The target is uridine kinase from Archaea, possibly just one domain of it.

Target sequence: MREIMPLGDVLVIKPELRRVANEISDILLKEFPRDDKLTIAIGGESGTGKSEIAHVIAMNMFKYPYNLKSFILHFDDFFNLPRTERNVHRRKTNFNHVGLKEIELDDLKHIMINFKKDAGLTLVPIYDIVSNTKHQLIVNFDEIPILIVDGLYANYLKADYNIFIDRTYRDTKKFQAERGKEVMDEFRQRVLEAEHNAIKALRKNANYIITIDYTLEKVNGRS

Starting minibinder: MYVVVYYKPIDSPVWQYDATWLDEDDLDVPEPDDDDDSPEARYERFIEGVLDYGVDTYADGDAVNITAIEDDDADDDEILRVRTYRYTVRR

Every structure and binding effect described here was computed, and none was measured.

## Trial 1: Positions 15 and 48

We began with W15Y+E48F, which ranked about level with the starting design, so the start remained the incumbent. On the binder's second strand, tyrosine covered target I126, H135 and L137 as tryptophan had and kept the backbone pairing, but lost the hydrogen bond to H135. In the helix, F48 gave up a salt bridge to target R2. Neither polar contact seemed essential.

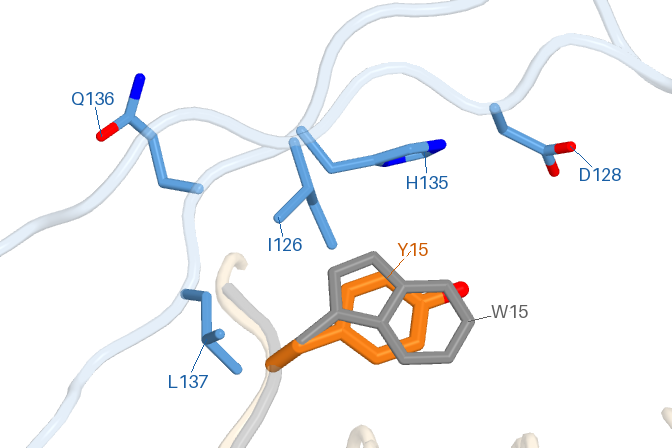
W15Y near target I126, H135 and L137, with the old side chain gray, the new one orange and target residues blue. Dashes in these pictures mark polar contacts in a single prediction; the text counts only contacts that most of the models share.

## Trial 2: Positions 72 and 87

D72N+Y87W had a neutral predicted effect and was set aside. Binder loop residue 72 bonded to target R18 through its backbone, which asparagine could do just as well. On the fourth strand, the larger W87 simply took over tyrosine's contact with target I4.

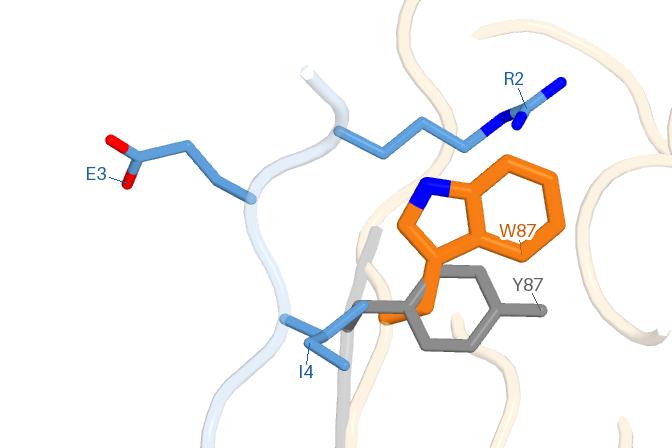
Y87W beside target R2, E3 and I4.

## Trial 3: Positions 2 and 85

Y2F+Y85E ranked higher and became the incumbent. On the binder's first strand, phenylalanine lay against the same hydrophobic patch as tyrosine: target A58, M59 and F62. On the fourth strand, E85 lost the old ring's contacts with target I4 and P6. Elsewhere, binder Q16 reached target I138 and D76 reached target R19, while other contacts faded. These changes did not clearly explain the gain, and neither mutation could be credited alone.

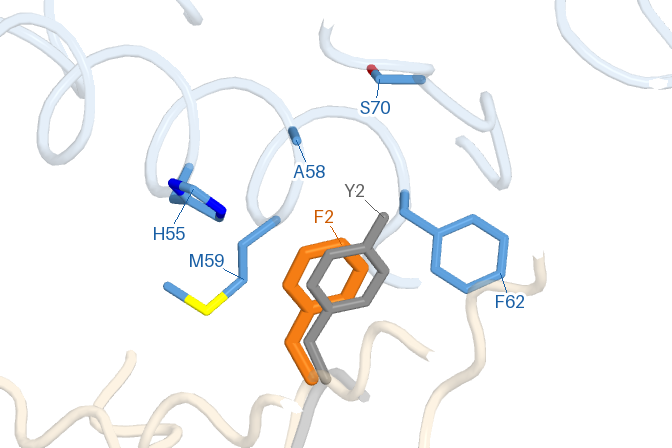
Y2F next to target A58, M59 and F62.

## Trial 4: Positions 71 and 86

The predicted effect of D71L+R86K was strongly negative, so we kept the incumbent. On the binder's third strand, L71 traded a salt bridge with target K63 for contact with M59. On the fourth, K86 still paired with target D128 and touched M5, but lost arginine's contacts with L7 and V130. The whole pose shifted. Preserving the charge at 86 may not have been enough, although the lost aspartate could equally have been responsible.

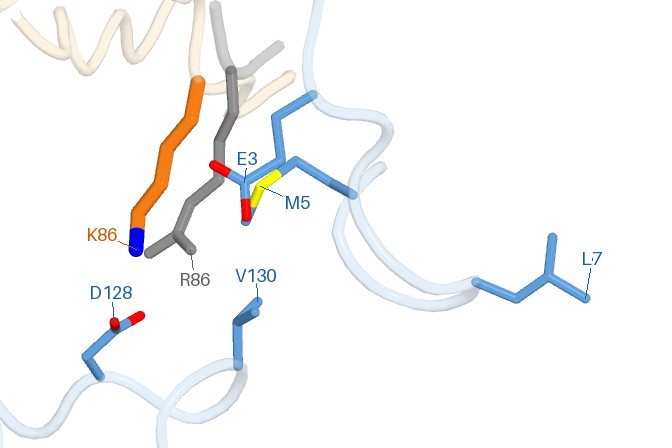
R86K among target M5, L7, D128 and V130.

## Trial 5: Positions 75 and 80

D75Q+L80F was inferior by the score and was dropped. Binder L80, on the fourth strand, had paired its backbone with target I13 and nestled against I13 and R18. Phenylalanine lost all of that and met V12 instead, in a shifted pose, perhaps because the ring was too bulky. In the preceding loop, Q75 only grazed target R18, where aspartate had made a backbone hydrogen bond.

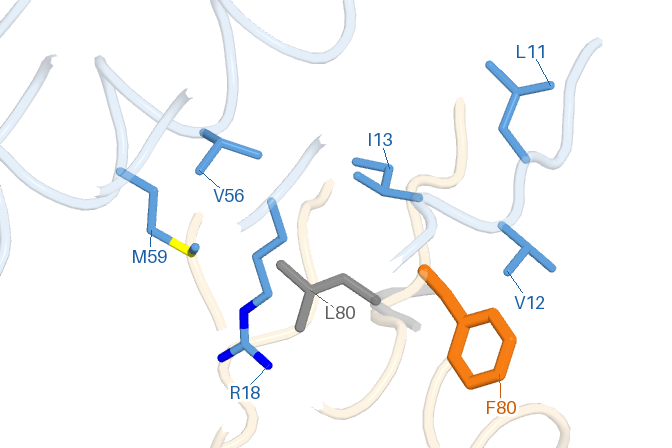
L80F near target V12, I13 and R18.

## Trial 6: Positions 17 and 80

Y17W+L80K was expected to reduce affinity, and the incumbent stayed. On the binder's second strand, W17 still touched target F71, L137 and I144, but lost tyrosine's hydrogen bond to the S70 backbone. K80 kept leucine's contacts while placing a positive charge close to target R18. Repulsion was a plausible cause, though the lost bond may also have mattered.

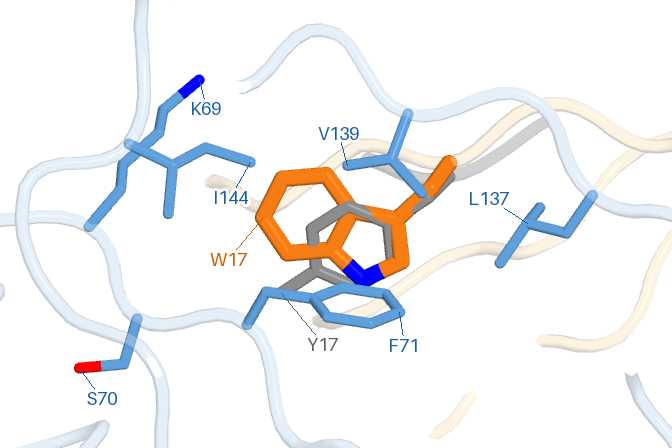
Y17W with target S70, F71, L137 and I144.

## Trial 7: Positions 13 and 90

With P13L+R90N the ranking hardly moved, and neither mutation was kept. Both binder residues sat in loops and had no lasting contact with the target before or after, which probably explained the indifference.

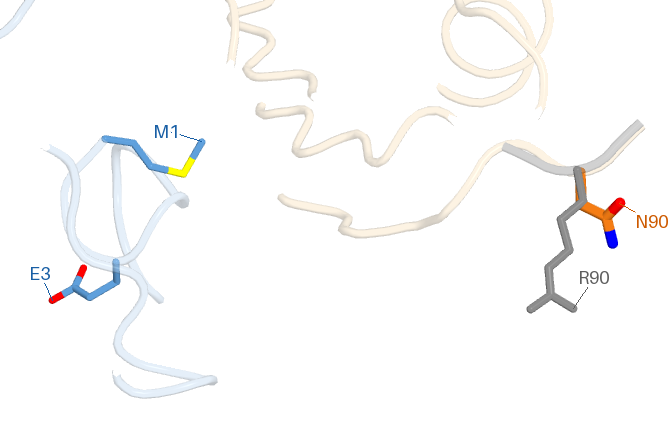
R90N near target M1 and E3.

## Trial 8: Positions 51 and 79

L51N+I79L was also about even by the score, leaving the incumbent in place. In the binder's helix, neither leucine nor asparagine at 51 steadily engaged the target. In the loop, L79 rested on target V12 just as its isomer had.

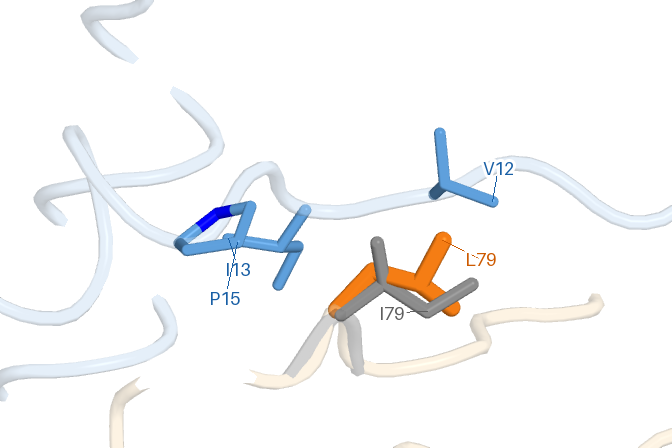
I79L beside target V12, I13 and P15.

## Trial 9: Positions 43 and 51

Y43R+L51V ranked far lower and was discarded. Both positions lay in the binder's helix. Y43 had leaned on target V10, and arginine lost that contact, while residue 51 stayed clear of the target. Since asparagine had been tolerated at 51, suspicion fell on losing a ring suited to hydrophobic V10. Still, valine is a poor helix former and may have contributed.

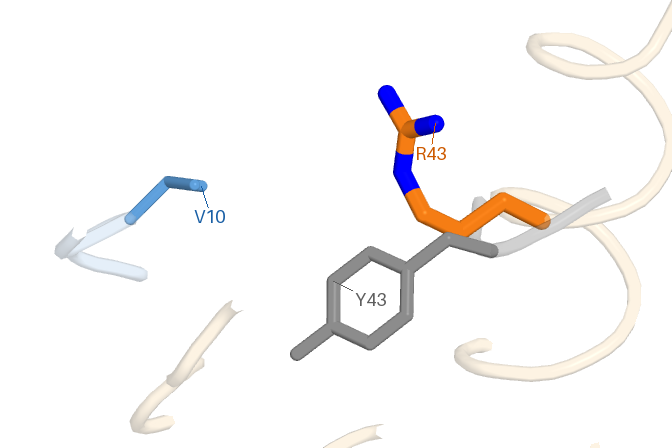
Y43R near target V10.

## Trial 10: Positions 14 and 70

V14P+E70A was expected to reduce affinity sharply, and we moved on without it. On the binder's second strand, proline kept only a trace of valine's contact with target Q136. On the third, A70 lost a marginal contact with target M59. Salt bridges from binder D71 and D77 to target K63 and R19 also vanished. Proline lacks a backbone NH and fits strands badly, so it may have distorted this edge of the binder.

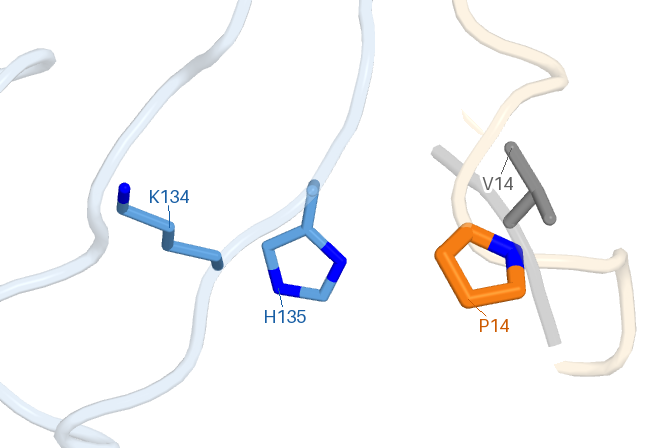
V14P near target K134 and H135, with the old binder laid onto the new pose.

## Trial 11: Positions 43 and 90

For Y43Q+R90K the predicted effect was negative, and the incumbent stood. Glutamine in the binder's helix lost the contact with target V10, as arginine had, while K90 in the tail merely brushed target M1. Because position 90 had already tolerated a change, this strengthened the inference that Y43 mattered.

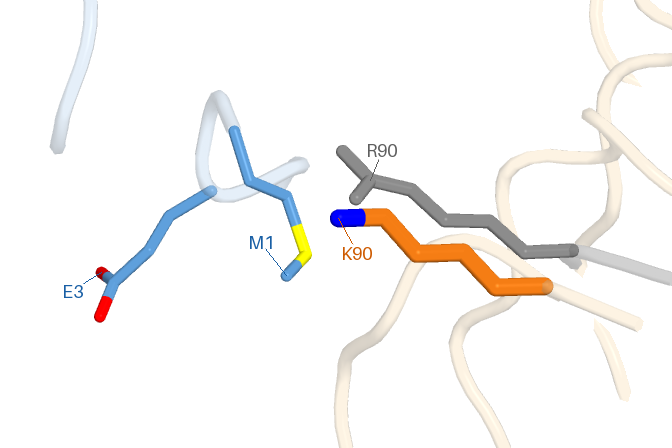
R90K near target M1 and E3.

## Trial 12: Positions 71 and 78

D71K+E78Q was far inferior by the score and was not kept. Reversing the charge at binder position 71 removed the salt bridge to target K63. In the loop, Q78 lost a backbone hydrogen bond to target R18 and only skimmed I13, P15 and R18. Both replacements of D71 had now accompanied large declines, suggesting that this basic part of the target favored an acid there, though neither was tested alone.

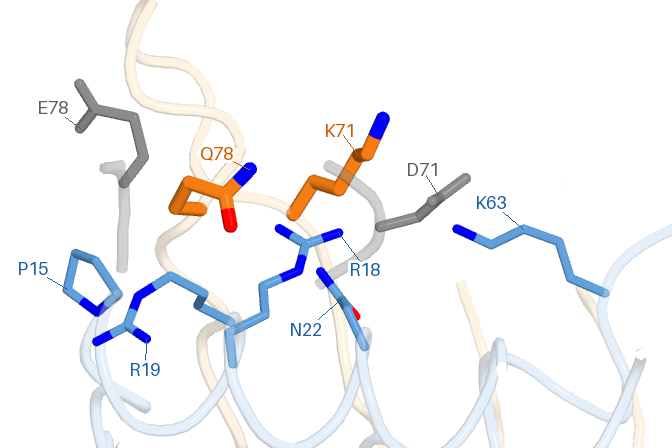
E78Q and D71K with target P15, R18, R19 and K63.

## Trial 13: Positions 2 and 22

F2Y+L22N was expected to enhance affinity and became the new incumbent, carrying E85 along. Restored to the binder's first strand, Y2 covered the same target A58, M59 and F62. On the second strand, L22 had made no lasting contact, whereas asparagine lay against target F62 and hydrogen bonded to its backbone. That made N22 an attractive explanation, but not an isolated one. Binder K8 and P13 also gained contact with target H135, while Y17 let go of target S70, F71 and L137.

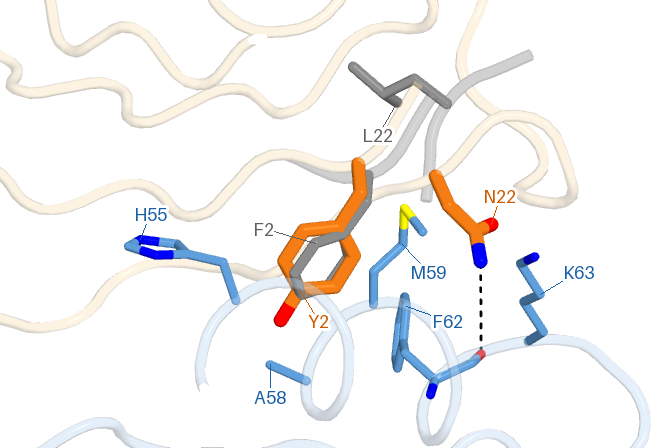
F2Y and L22N around target A58, M59, F62 and K63.

## Trial 14: Positions 51 and 85

L51G+E85P had a strongly negative predicted effect and was rejected. In the new incumbent, binder L51 touched target R2 and E85 touched target I4. Glycine kept little of the first contact, and proline only grazed P6 and L7. The binder's contacts from K8 and P13 to target H135 disappeared too. Glycine could have loosened the helix, and proline could have disrupted the fourth strand.

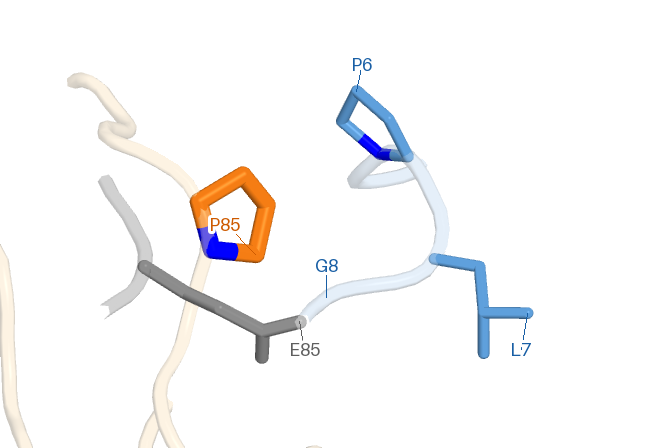
E85P near target P6, L7 and G8, with the old binder laid onto the new pose.

## Trial 15: Positions 52 and 79

D52N+I79D ranked alongside the incumbent without replacing it. Helix residue 52 of the binder stayed away from the target. In the loop, D79 exchanged isoleucine's contact with target P15 for contact with V12 and a salt bridge to K14. This spot apparently accepted either hydrophobic or acidic chemistry.

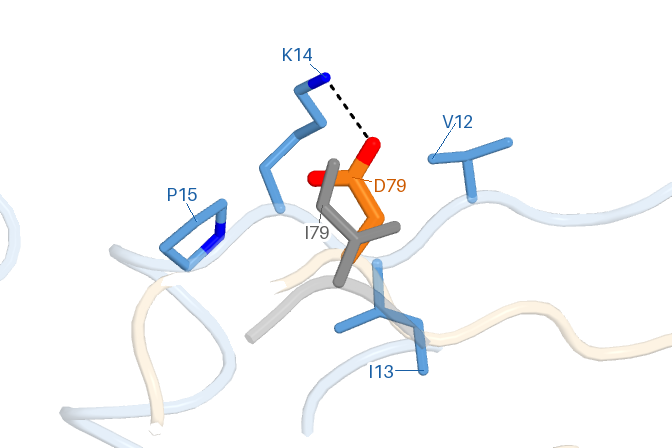
I79D among target V12, K14 and P15.

## Trial 16: Positions 2 and 52

Y2K+D52E ranked much lower, so the incumbent remained. At binder position 2, lysine still reached target F62 but lost A58 and M59. Residue 52 was out of contact before and after. The likely cost was replacing a broad ring with a slender, charged chain on a hydrophobic patch that both tyrosine and phenylalanine had covered.

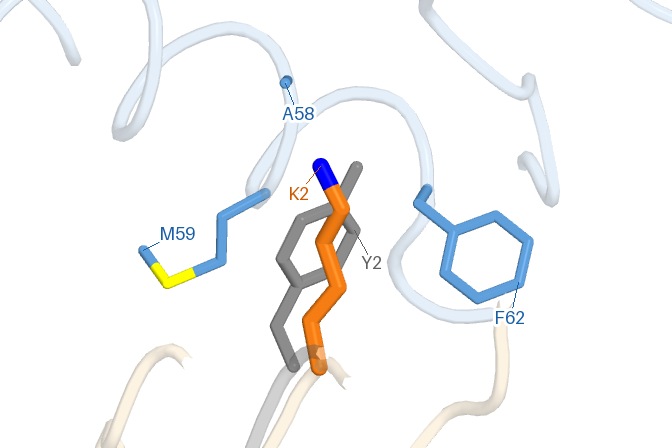
Y2K beside target A58, M59 and F62.

## Trial 17: Positions 13 and 78

The predicted effect of P13D+E78G was neutral, and it was not adopted. Both binder loop residues kept their roles: D13 touched target H135 and bonded to the Q136 backbone, and G78 bonded to target R18. These hydrogen bonds used the binder's backbone, presumably leaving the side chains fairly free to vary. That also pointed more firmly at D71K in trial 12.

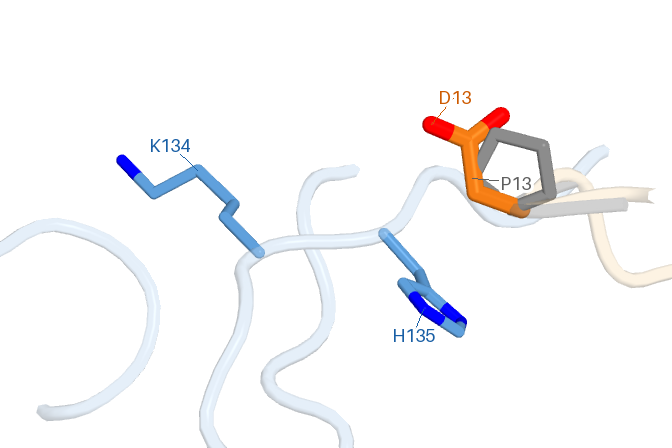
P13D near target K134 and H135.

## Trial 18: Positions 19 and 52

A19G+D52N was comparable by the score, and the incumbent was retained. Neither binder position, 19 on the second strand or 52 in the helix, held a contact before or after. Binder N22 lost its hydrogen bond to target F62 while Y17 gained contact with target V139 and I144, so that bond was either dispensable or compensated.

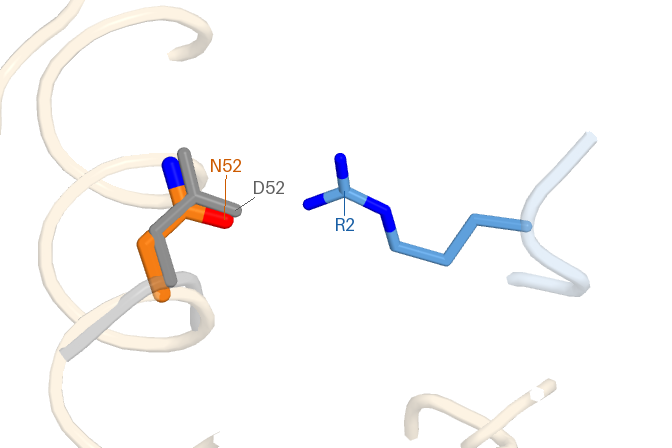
D52N near target R2.

## What the predictions favor

The best design came from trial 13. It ranked far higher than the start, with a confidently predicted interface, yet differed only by L22N+Y85E.

Final sequence: MYVVVYYKPIDSPVWQYDATWNDEDDLDVPEPDDDDDSPEARYERFIEGVLDYGVDTYADGDAVNITAIEDDDADDDEILRVRTERYTVRR

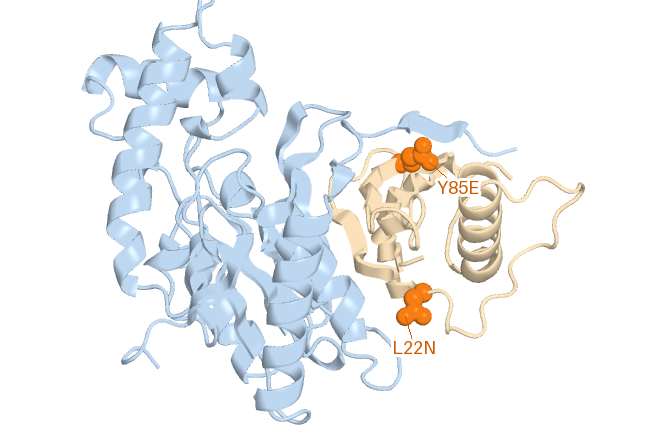
The final complex, with the target pale blue, the binder pale orange and side chains that differ from the start as orange spheres.

The predictions favor a binder that pairs its backbone with the target's in two places. Binder residues 80 to 88 ran along target E3 to I13, and residues 13 to 17 along target Q136 to I138. Proline at binder 14 or 85 is best avoided, as is glycine at 51 in the helix.

Hydrophobic patches on the target appear to want aromatic cover: tyrosine or phenylalanine at binder 2 for A58, M59 and F62, tryptophan or tyrosine at 15 for I126, H135 and L137, and probably tyrosine at 43, which met V10 in earlier models. Leucine at 80 is favored over a ring or a positive charge beside target R18. Binder 71 seems to need an acid, which paired with target K63 and finally R18, and arginine is the safer choice at 86, spanning target L7, V130 and D128. N22 beside target F62 and E85 beside target I4 are worth keeping, though each arrived with another mutation. Binder positions 13, 52 and 79 look the most forgiving.